# Designing an antibody Fv against a bacterial DUF6974 domain-containing protein

The target, a DUF6974 domain-containing protein: MLINITIQTFISQNELELSVSRWDQVKHEHMPKLHNLGLERYTTSRIWNQKEKHQLAHIFEYKDQNSMEACLPIWGSIEKLWREKITNKTQSFRGVQIDCLDAADTDG

The starting Fv, numbered sequentially along each chain: VH: QVQLVQSGAEVKKPGSSVKVSCKVSGGTYKYFSINWVRQAPGQGLEWMGRILYENLKTNYAQKFQGRVTITADESTSTAYMELSSLRSEDTAVYYCARADPVSGFEIWGQGTMVTVSS VL: DIQMTQSPSSLSASVGDRVTITCQASQDIYRYVNWYQHKPGKAPNLLISDADDLETGVPSRFSGSGSGTHFTFTISSLQPEDIATYYCQHYGYGPTYTFGQGTKLEIK

Co-folded model of the target and the binder:
Amino acid sequence: MLINITIQTFISQNELELSVSRWDQVKHEHMPKLHNLGLERYTTSRIWNQKEKHQLAHIFEYKDQNSMEACLPIWGSIEKLWREKITNKTQSFRGVQIDCLDAADTDG
Amino acid sequence: QVQLVQSGAEVKKPGSSVKVSCKVSGGTYKYFSINWVRQAPGQGLEWMGRILYENLKTNYAQKFQGRVTITADESTSTAYMELSSLRSEDTAVYYCARADPVSGFEIWGQGTMVTVSS
Amino acid sequence: DIQMTQSPSSLSASVGDRVTITCQASQDIYRYVNWYQHKPGKAPNLLISDADDLETGVPSRFSGSGSGTHFTFTISSLQPEDIATYYCQHYGYGPTYTFGQGTKLEIK
């Protein structure tokens, strides 16, 4: 499992909320293709403890390296459309999952 | 420090094959690719193919499909590139390069000169 | 396969000059372009990733820009040690990595 953590910084809270709303409107058009290519999970969080910053955290869990690479064109197309209307900056951290402890594993 | 150390220079006859090795030392995680790039005299860099260390899956440039074979031995952290049916045009310096997922080629071997002459 | 066409194929300039090299992709590749410096007798050196992200330790006189099909690499003030051949490279649209044909840079 490969993990990408992307911190997205906006110039205002209003642009952050616009980004969240736009994704909610179009995500159903993209997620089936991404899942089929091997994106296992996509989690988005509002970051609240960075004063005077407007940030989302994006966590992408990919099956393998081939899956991460296969998703790049789809994310590229999405990001291009976003940059046309929403000013933002991103910083990405990529790694490998070495352990995953899930509450469901302990219930079973 | 991650280092890529390649095998030494080779002189080959047309029609034969060459196998160049690339040993990875330092670095320990399996989520990277080993890429092979060559440069013939007076020519540019030419990507030949890669192997993913994770699953040993390979991809080749169309130009080399059928002549190049890339393999890896996980136990020795060594990748190999074999080019068959050599021609004089295959005279080049052959490089291996490591890339982490969705990354540029940050770490390169020293290069291996392969000379094909009759 | 995506093709990368560099211009010019060779260039002669004086120390202190601004040098610009361009690269054109055969299709839209968003910003998935790397730039390399290659000096005779040495391995190639990655200078810029993702069109405009300067690699650690690379002097600030180097820069990149572009998105879509047109990409630009710039040396703001040419130094004697910058004699090299420069290459663009695409990634992210398939499992292959195409280099441009190279731009040989010489000092007058």

Every structure and change in binding here was computed, and none was measured.

## Light-chain tyrosines and CDR-H3

Round one combined light Tyr32Asn and light Tyr91Ile. Both tyrosines rested on target Leu72, and Tyr32 also hydrogen-bonded to its backbone and touched Gly76. The variant behaved as a badly compromised binder in the prediction. No reliable pose emerged, perhaps because smaller side chains left that helical surface uncovered.

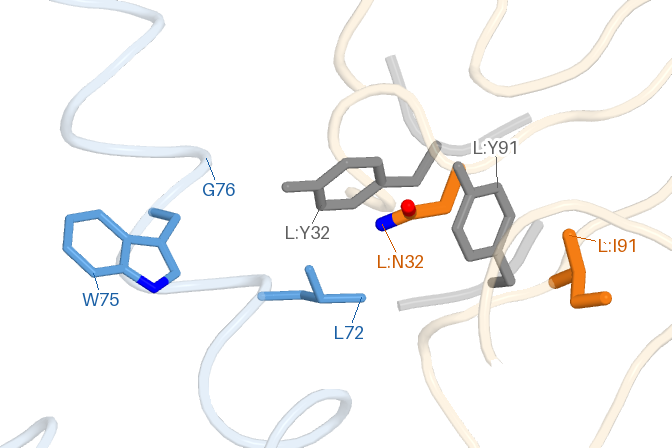
Light Tyr32Asn and Tyr91Ile by target Leu72, Trp75 and Gly76, with old side chains gray, new ones orange and the target blue. Throughout, dashed lines are the polar contacts of just the one model drawn; the discussion ignores those that don't recur across predictions.

Round two tried heavy Val102Asn in CDR-H3, where valine lay against target Met68, Glu69, Leu72 and Arg94. If I had to sum up the prediction in a word, it'd be better. Asparagine hydrogen-bonded to the Met68 backbone, and its own backbone bonded to Arg94, probably outweighing a bond lost between heavy Glu54 and target Gln65. This became the working design.

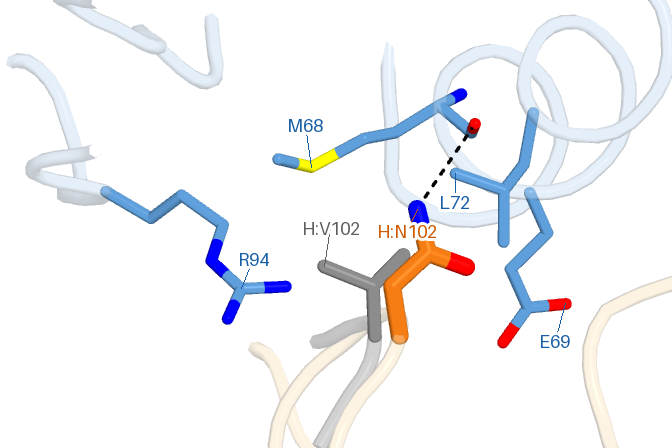
Heavy Val102Asn among target Met68, Glu69, Leu72 and Arg94.

Next came light Tyr30Met in CDR-L1. The tyrosine covered target Gly76, Glu79 and Lys80 and hydrogen-bonded to Glu79 and Arg83. Binding-wise, the variant was predicted to be impaired. The pose shifted, and methionine touched only Gly76 and Glu79. Losing the hydroxyl's bonds, with nothing replacing them, was the likely cost.

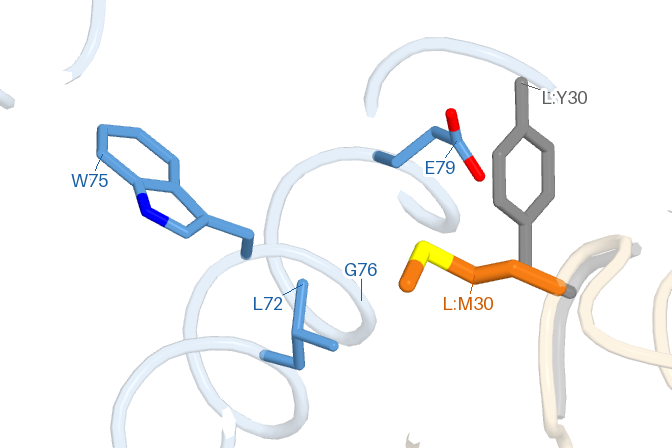
Light Tyr30Met by target Leu72, Trp75, Gly76 and Glu79, with the old binder laid onto the new pose.

Round four paired light Tyr30Ala, at that same site, with light Tyr91Phe, over target Leu72. The modelled interaction suffered greatly. The complex could not be placed with confidence. Alanine removed far more side chain than phenylalanine did, but the mutations were not tested separately.

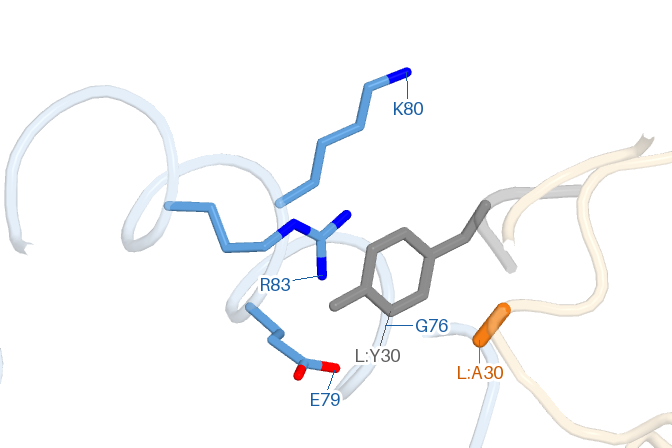
Light Tyr30Ala by target Gly76, Glu79, Lys80 and Arg83.

## CDR-H2 and the charged rim

Round five made heavy Leu52Ile and Ser103Arg, plus light Tyr30Gln and Gly92Glu. Leu52 leaned on target Gln65, Ser103 grazed Arg94, Tyr30 held the patch around Glu79, and Gly92 skimmed Glu69, Leu72 and Pro73. With these four, predicted binding weakened sharply. There was no dependable pose, though placing arginine near Arg94 and glutamate near Glu69 may have caused repulsion.

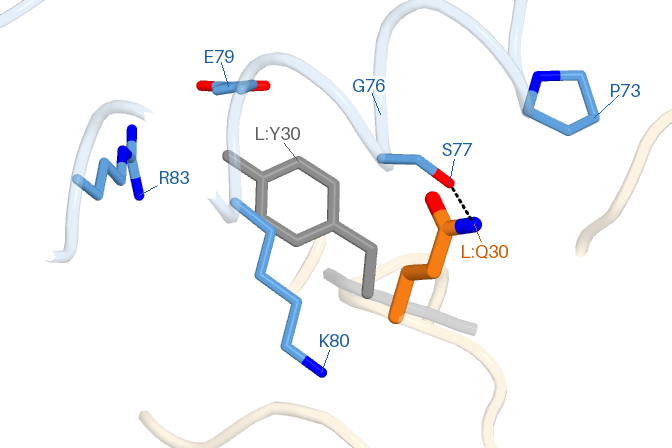
Light Tyr30Gln by target Pro73, Gly76, Ser77, Glu79, Lys80 and Arg83.

In round six, light Asp28Trp replaced a residue that formed a salt bridge with target Lys80. The variant behaved as a weaker binder in the model. Tryptophan lay on Lys80 and hydrogen-bonded to the Gly76 backbone, but neighbouring Tyr30 lost its hold on Lys80 and Arg83. The two rings may have competed for room. Asp28 stayed.

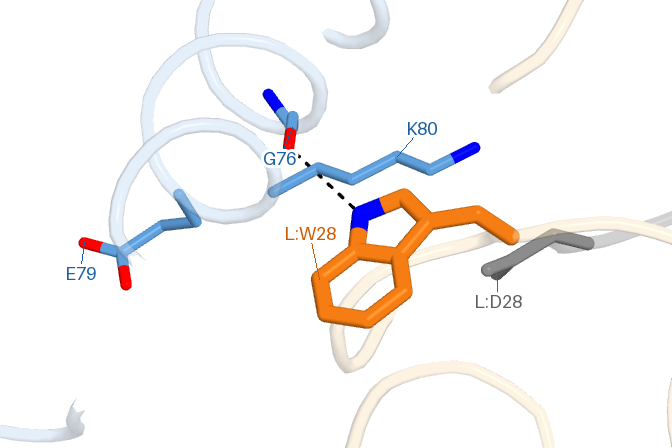
Light Asp28Trp by target Gly76, Glu79 and Lys80.

Round seven changed CDR-H2 with heavy Arg50Gly and Glu54Arg. Arg50 was salt-bridged to target Glu69, while Glu54 only brushed Asp64 and Gln65. My verdict on the prediction would be much worse. No convincing pose remained. I suspected the missing salt bridge, although neither mutation was isolated.

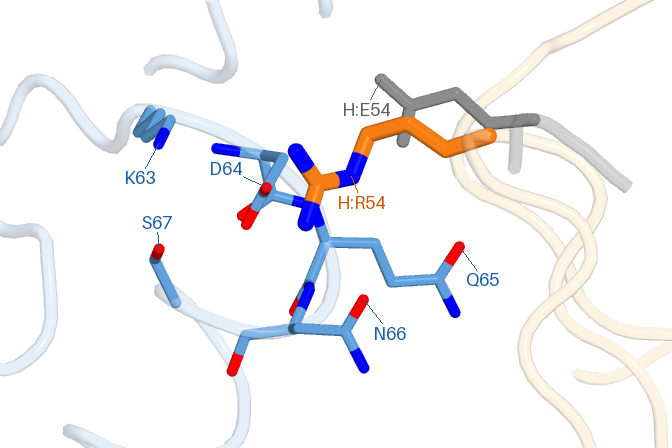
Heavy Glu54Arg by target residues Lys63 to Ser67, with the variant laid onto the earlier pose.

Round eight combined heavy Leu52Ile, Asn102Ile and Ser103Asp with light Arg31Tyr. Leu52 touched target Gln65, Asn102 bonded to Met68 and Arg94, Ser103 grazed Arg94, and Arg31 sat near the like-charged Arg83. Binding-wise, the model showed an impaired variant. Ile52 kept Gln65, Asp103 gained a salt bridge to Arg94, and Tyr31 lay against Glu79 and Arg83. Ile102 packed well but made neither of asparagine's hydrogen bonds, and light Tyr30 lost its bond to Arg83. Those losses may have outweighed the tidier charges.

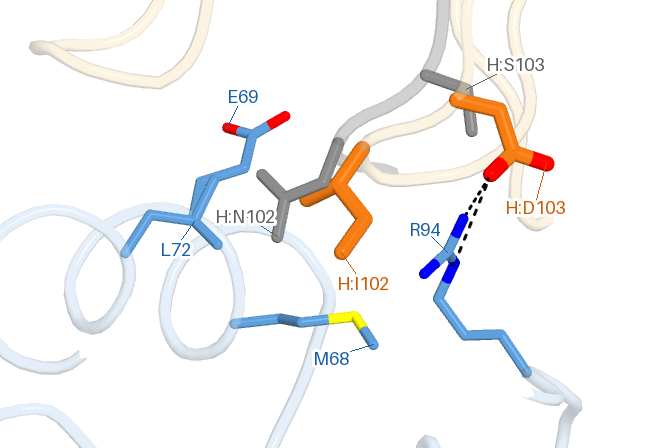
Heavy Asn102Ile and Ser103Asp by target Met68, Glu69, Leu72 and Arg94.

Round nine tested light Arg31Lys alone, again at the arginine near target Arg83. The predicted interaction suffered. Lysine hydrogen-bonded to Thr90, but light Asp28 switched from Lys80 to Arg83, and Tyr30 lost its contacts with Glu79 and Lys80. Disturbing those neighbours seemed to cost more than the lysine gained.

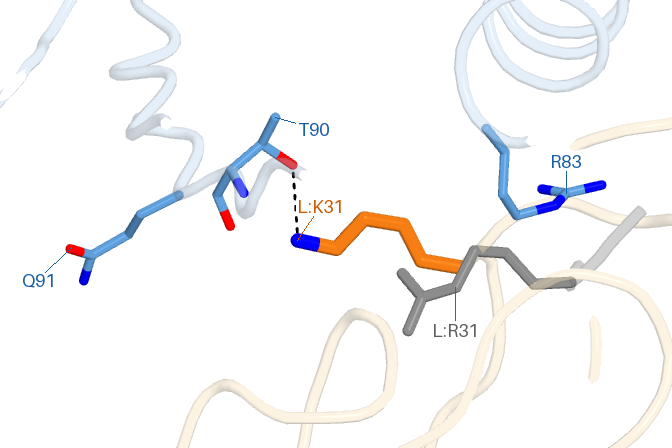
Light Arg31Lys by target Arg83, Thr90 and Gln91.

## CDR-L1 and CDR-H3 along the helical face

Round ten combined light Asp28Trp and Tyr30Met, replacing the salt bridge to target Lys80 and the tyrosine bonded to Glu79 and Arg83. With both mutations, predicted binding improved. Trp28 spread over Gly76, Lys80 and Arg83 and hydrogen-bonded to Glu79, while Met30 touched Trp75, Gly76 and Glu79. Light Arg31 also no longer sat close to Arg83.

Each mutation had lost ground alone, so the gain belonged to the pair. Flexible methionine apparently made room for tryptophan to take over the tyrosine's job. Both joined the working design.

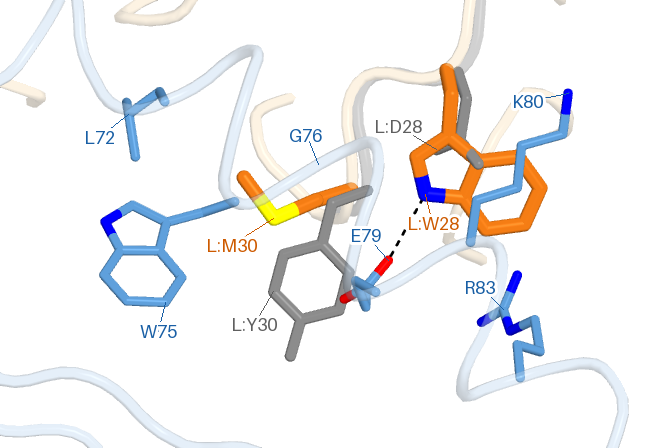
Light Asp28Trp and Tyr30Met by target Leu72, Trp75, Gly76, Glu79, Lys80 and Arg83, with the old binder laid onto the new pose.

Round eleven tried heavy Asn102Pro and light Trp28Asp. Asn102 now lay against target Met68 and Arg94, still bonding to Arg94 through its backbone, and Trp28 covered the patch around Lys80. The variant behaved as a severely compromised binder in the computation. Its pose was uncertain. Proline would constrain the loop, and aspartate broke up the Trp28–Met30 pair, so either could have contributed.

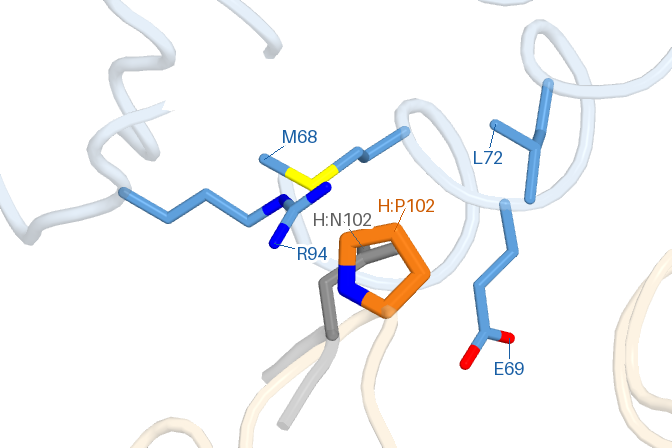
Heavy Asn102Pro by target Met68, Glu69, Leu72 and Arg94.

Round twelve made light Met30Phe, where methionine touched target Trp75, Gly76 and Glu79. Summed up briefly, the prediction was far worse. Phenylalanine gave up Trp75 and reached Arg83, while light Trp28 lost both Arg83 and its bond to Glu79. As in round six, two rings seemed to compete for one patch.

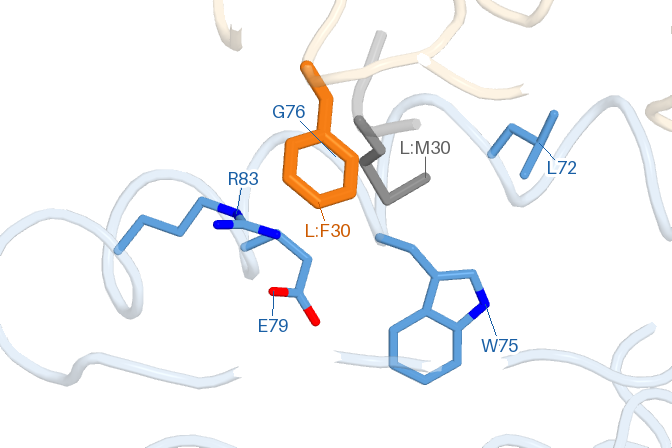
Light Met30Phe by target Leu72, Trp75, Gly76, Glu79 and Arg83.

Round thirteen brought heavy Arg50Asn and Asn102Met, with light Met30Lys and Tyr32Phe. Arg50 paired with target Glu69, Asn102 held Met68 and Arg94, Met30 lay by Trp75, and Tyr32 touched Leu72 and Arg94. Binding-wise, the variant was expected to be heavily impaired. No trustworthy pose was found, and with four contact residues changed, I could not assign the blame.

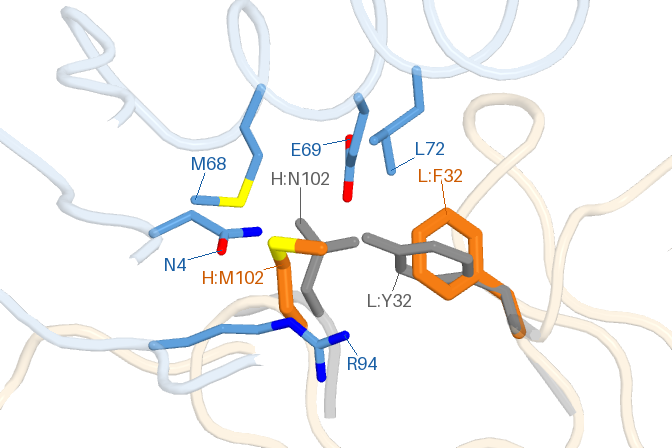
Heavy Asn102Met and light Tyr32Phe by target Asn4, Met68, Glu69, Leu72 and Arg94, with the variant laid onto the earlier pose.

Round fourteen combined heavy Leu56Gly and Asn102Ile with light Arg31Lys and Pro95Gly. Leu56 had no steady contact, Asn102 held target Met68 and Arg94, Arg31 now bonded to the Thr90 backbone, and Pro95 grazed Glu69. The computed interaction benefited. Ile102 added packing on Gln65 and Glu69 and kept the backbone bond to Arg94, which also gained a hydrogen bond from light Tyr91. Lys31 retained Thr90, and the glycines added no contacts.

Ile102 and Lys31 had both appeared in losing variants, so their surroundings probably mattered, but no single mutation could claim the credit. All four entered the working design.

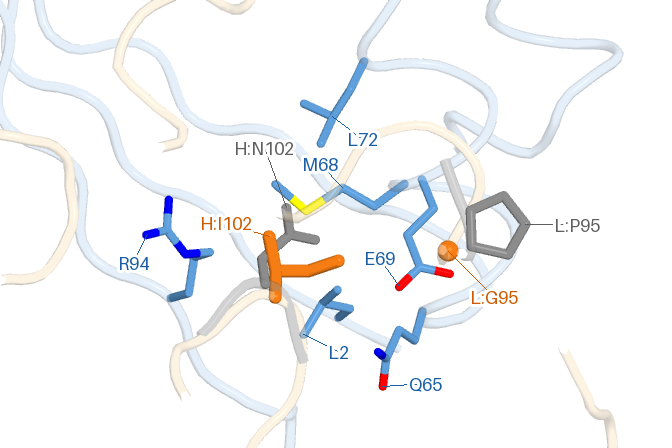
Heavy Asn102Ile and light Pro95Gly by target Leu2, Gln65, Met68, Glu69, Leu72 and Arg94.

Round fifteen made light Trp28Asp and Met30Tyr, restoring the starting residues where the pair covered target Leu72, Trp75, Gly76, Glu79, Lys80 and Arg83. With this reversal, modelled binding weakened greatly. Asp28 touched Lys80 and formed a salt bridge with Arg83, while Tyr30 touched Glu79 and bonded to Thr90. Neither covered Leu72, Trp75 or Gly76, and hydrogen bonds from CDR-L3 to Arg94 and Glu69 disappeared. The new polar contacts apparently could not compensate.

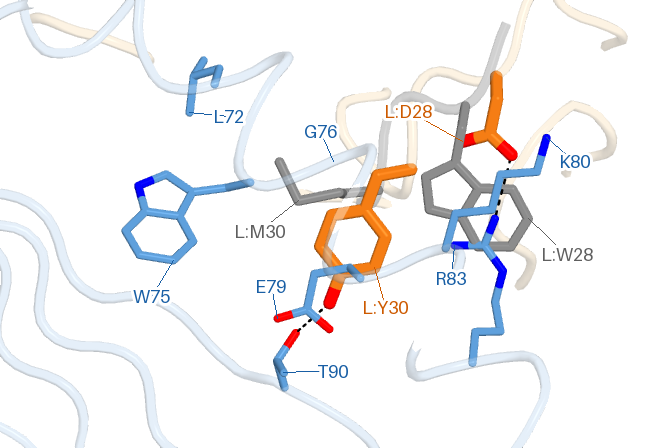
Light Trp28Asp and Met30Tyr by target Leu72, Trp75, Gly76, Glu79, Lys80, Arg83 and Thr90.

## What the target wanted

The best design came from round fourteen and was predicted to bind far better than the start. It carried heavy Leu56Gly and Val102Ile, and light Asp28Trp, Tyr30Met, Arg31Lys and Pro95Gly.

Its sequence: VH: QVQLVQSGAEVKKPGSSVKVSCKVSGGTYKYFSINWVRQAPGQGLEWMGRILYENGKTNYAQKFQGRVTITADESTSTAYMELSSLRSEDTAVYYCARADPISGFEIWGQGTMVTVSS VL: DIQMTQSPSSLSASVGDRVTITCQASQWIMKYVNWYQHKPGKAPNLLISDADDLETGVPSRFSGSGSGTHFTFTISSLQPEDIATYYCQHYGYGGTYTFGQGTKLEIK

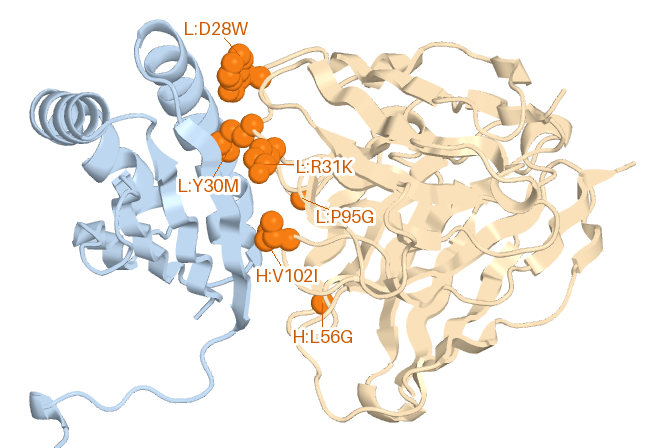
The final complex, with the target pale blue, the binder pale orange and side chains that differ from the start as orange spheres.

The predictions favored broad coverage of the target's helical face from Leu72 to Arg83, using tryptophan at light 28 together with flexible methionine at light 30. At heavy 102, they favored asparagine or, in the final setting, isoleucine, lying by Met68 with a backbone bond to Arg94.

Around these, the best model kept heavy Arg50 paired with target Glu69, light Asp50 paired with Arg94, and light Lys31 bonded to Thr90. Light tyrosines 32 and 93 lay on Leu72, and Tyr91 bonded to Arg94.

The predictions argued against rings at both light 28 and 30, and against introducing either half of the tryptophan–methionine pair alone. Every variant that replaced heavy Arg50, light Tyr32 or light Tyr91 also lacked a reliable pose, though always with other mutations present, so keeping them was the cautious choice.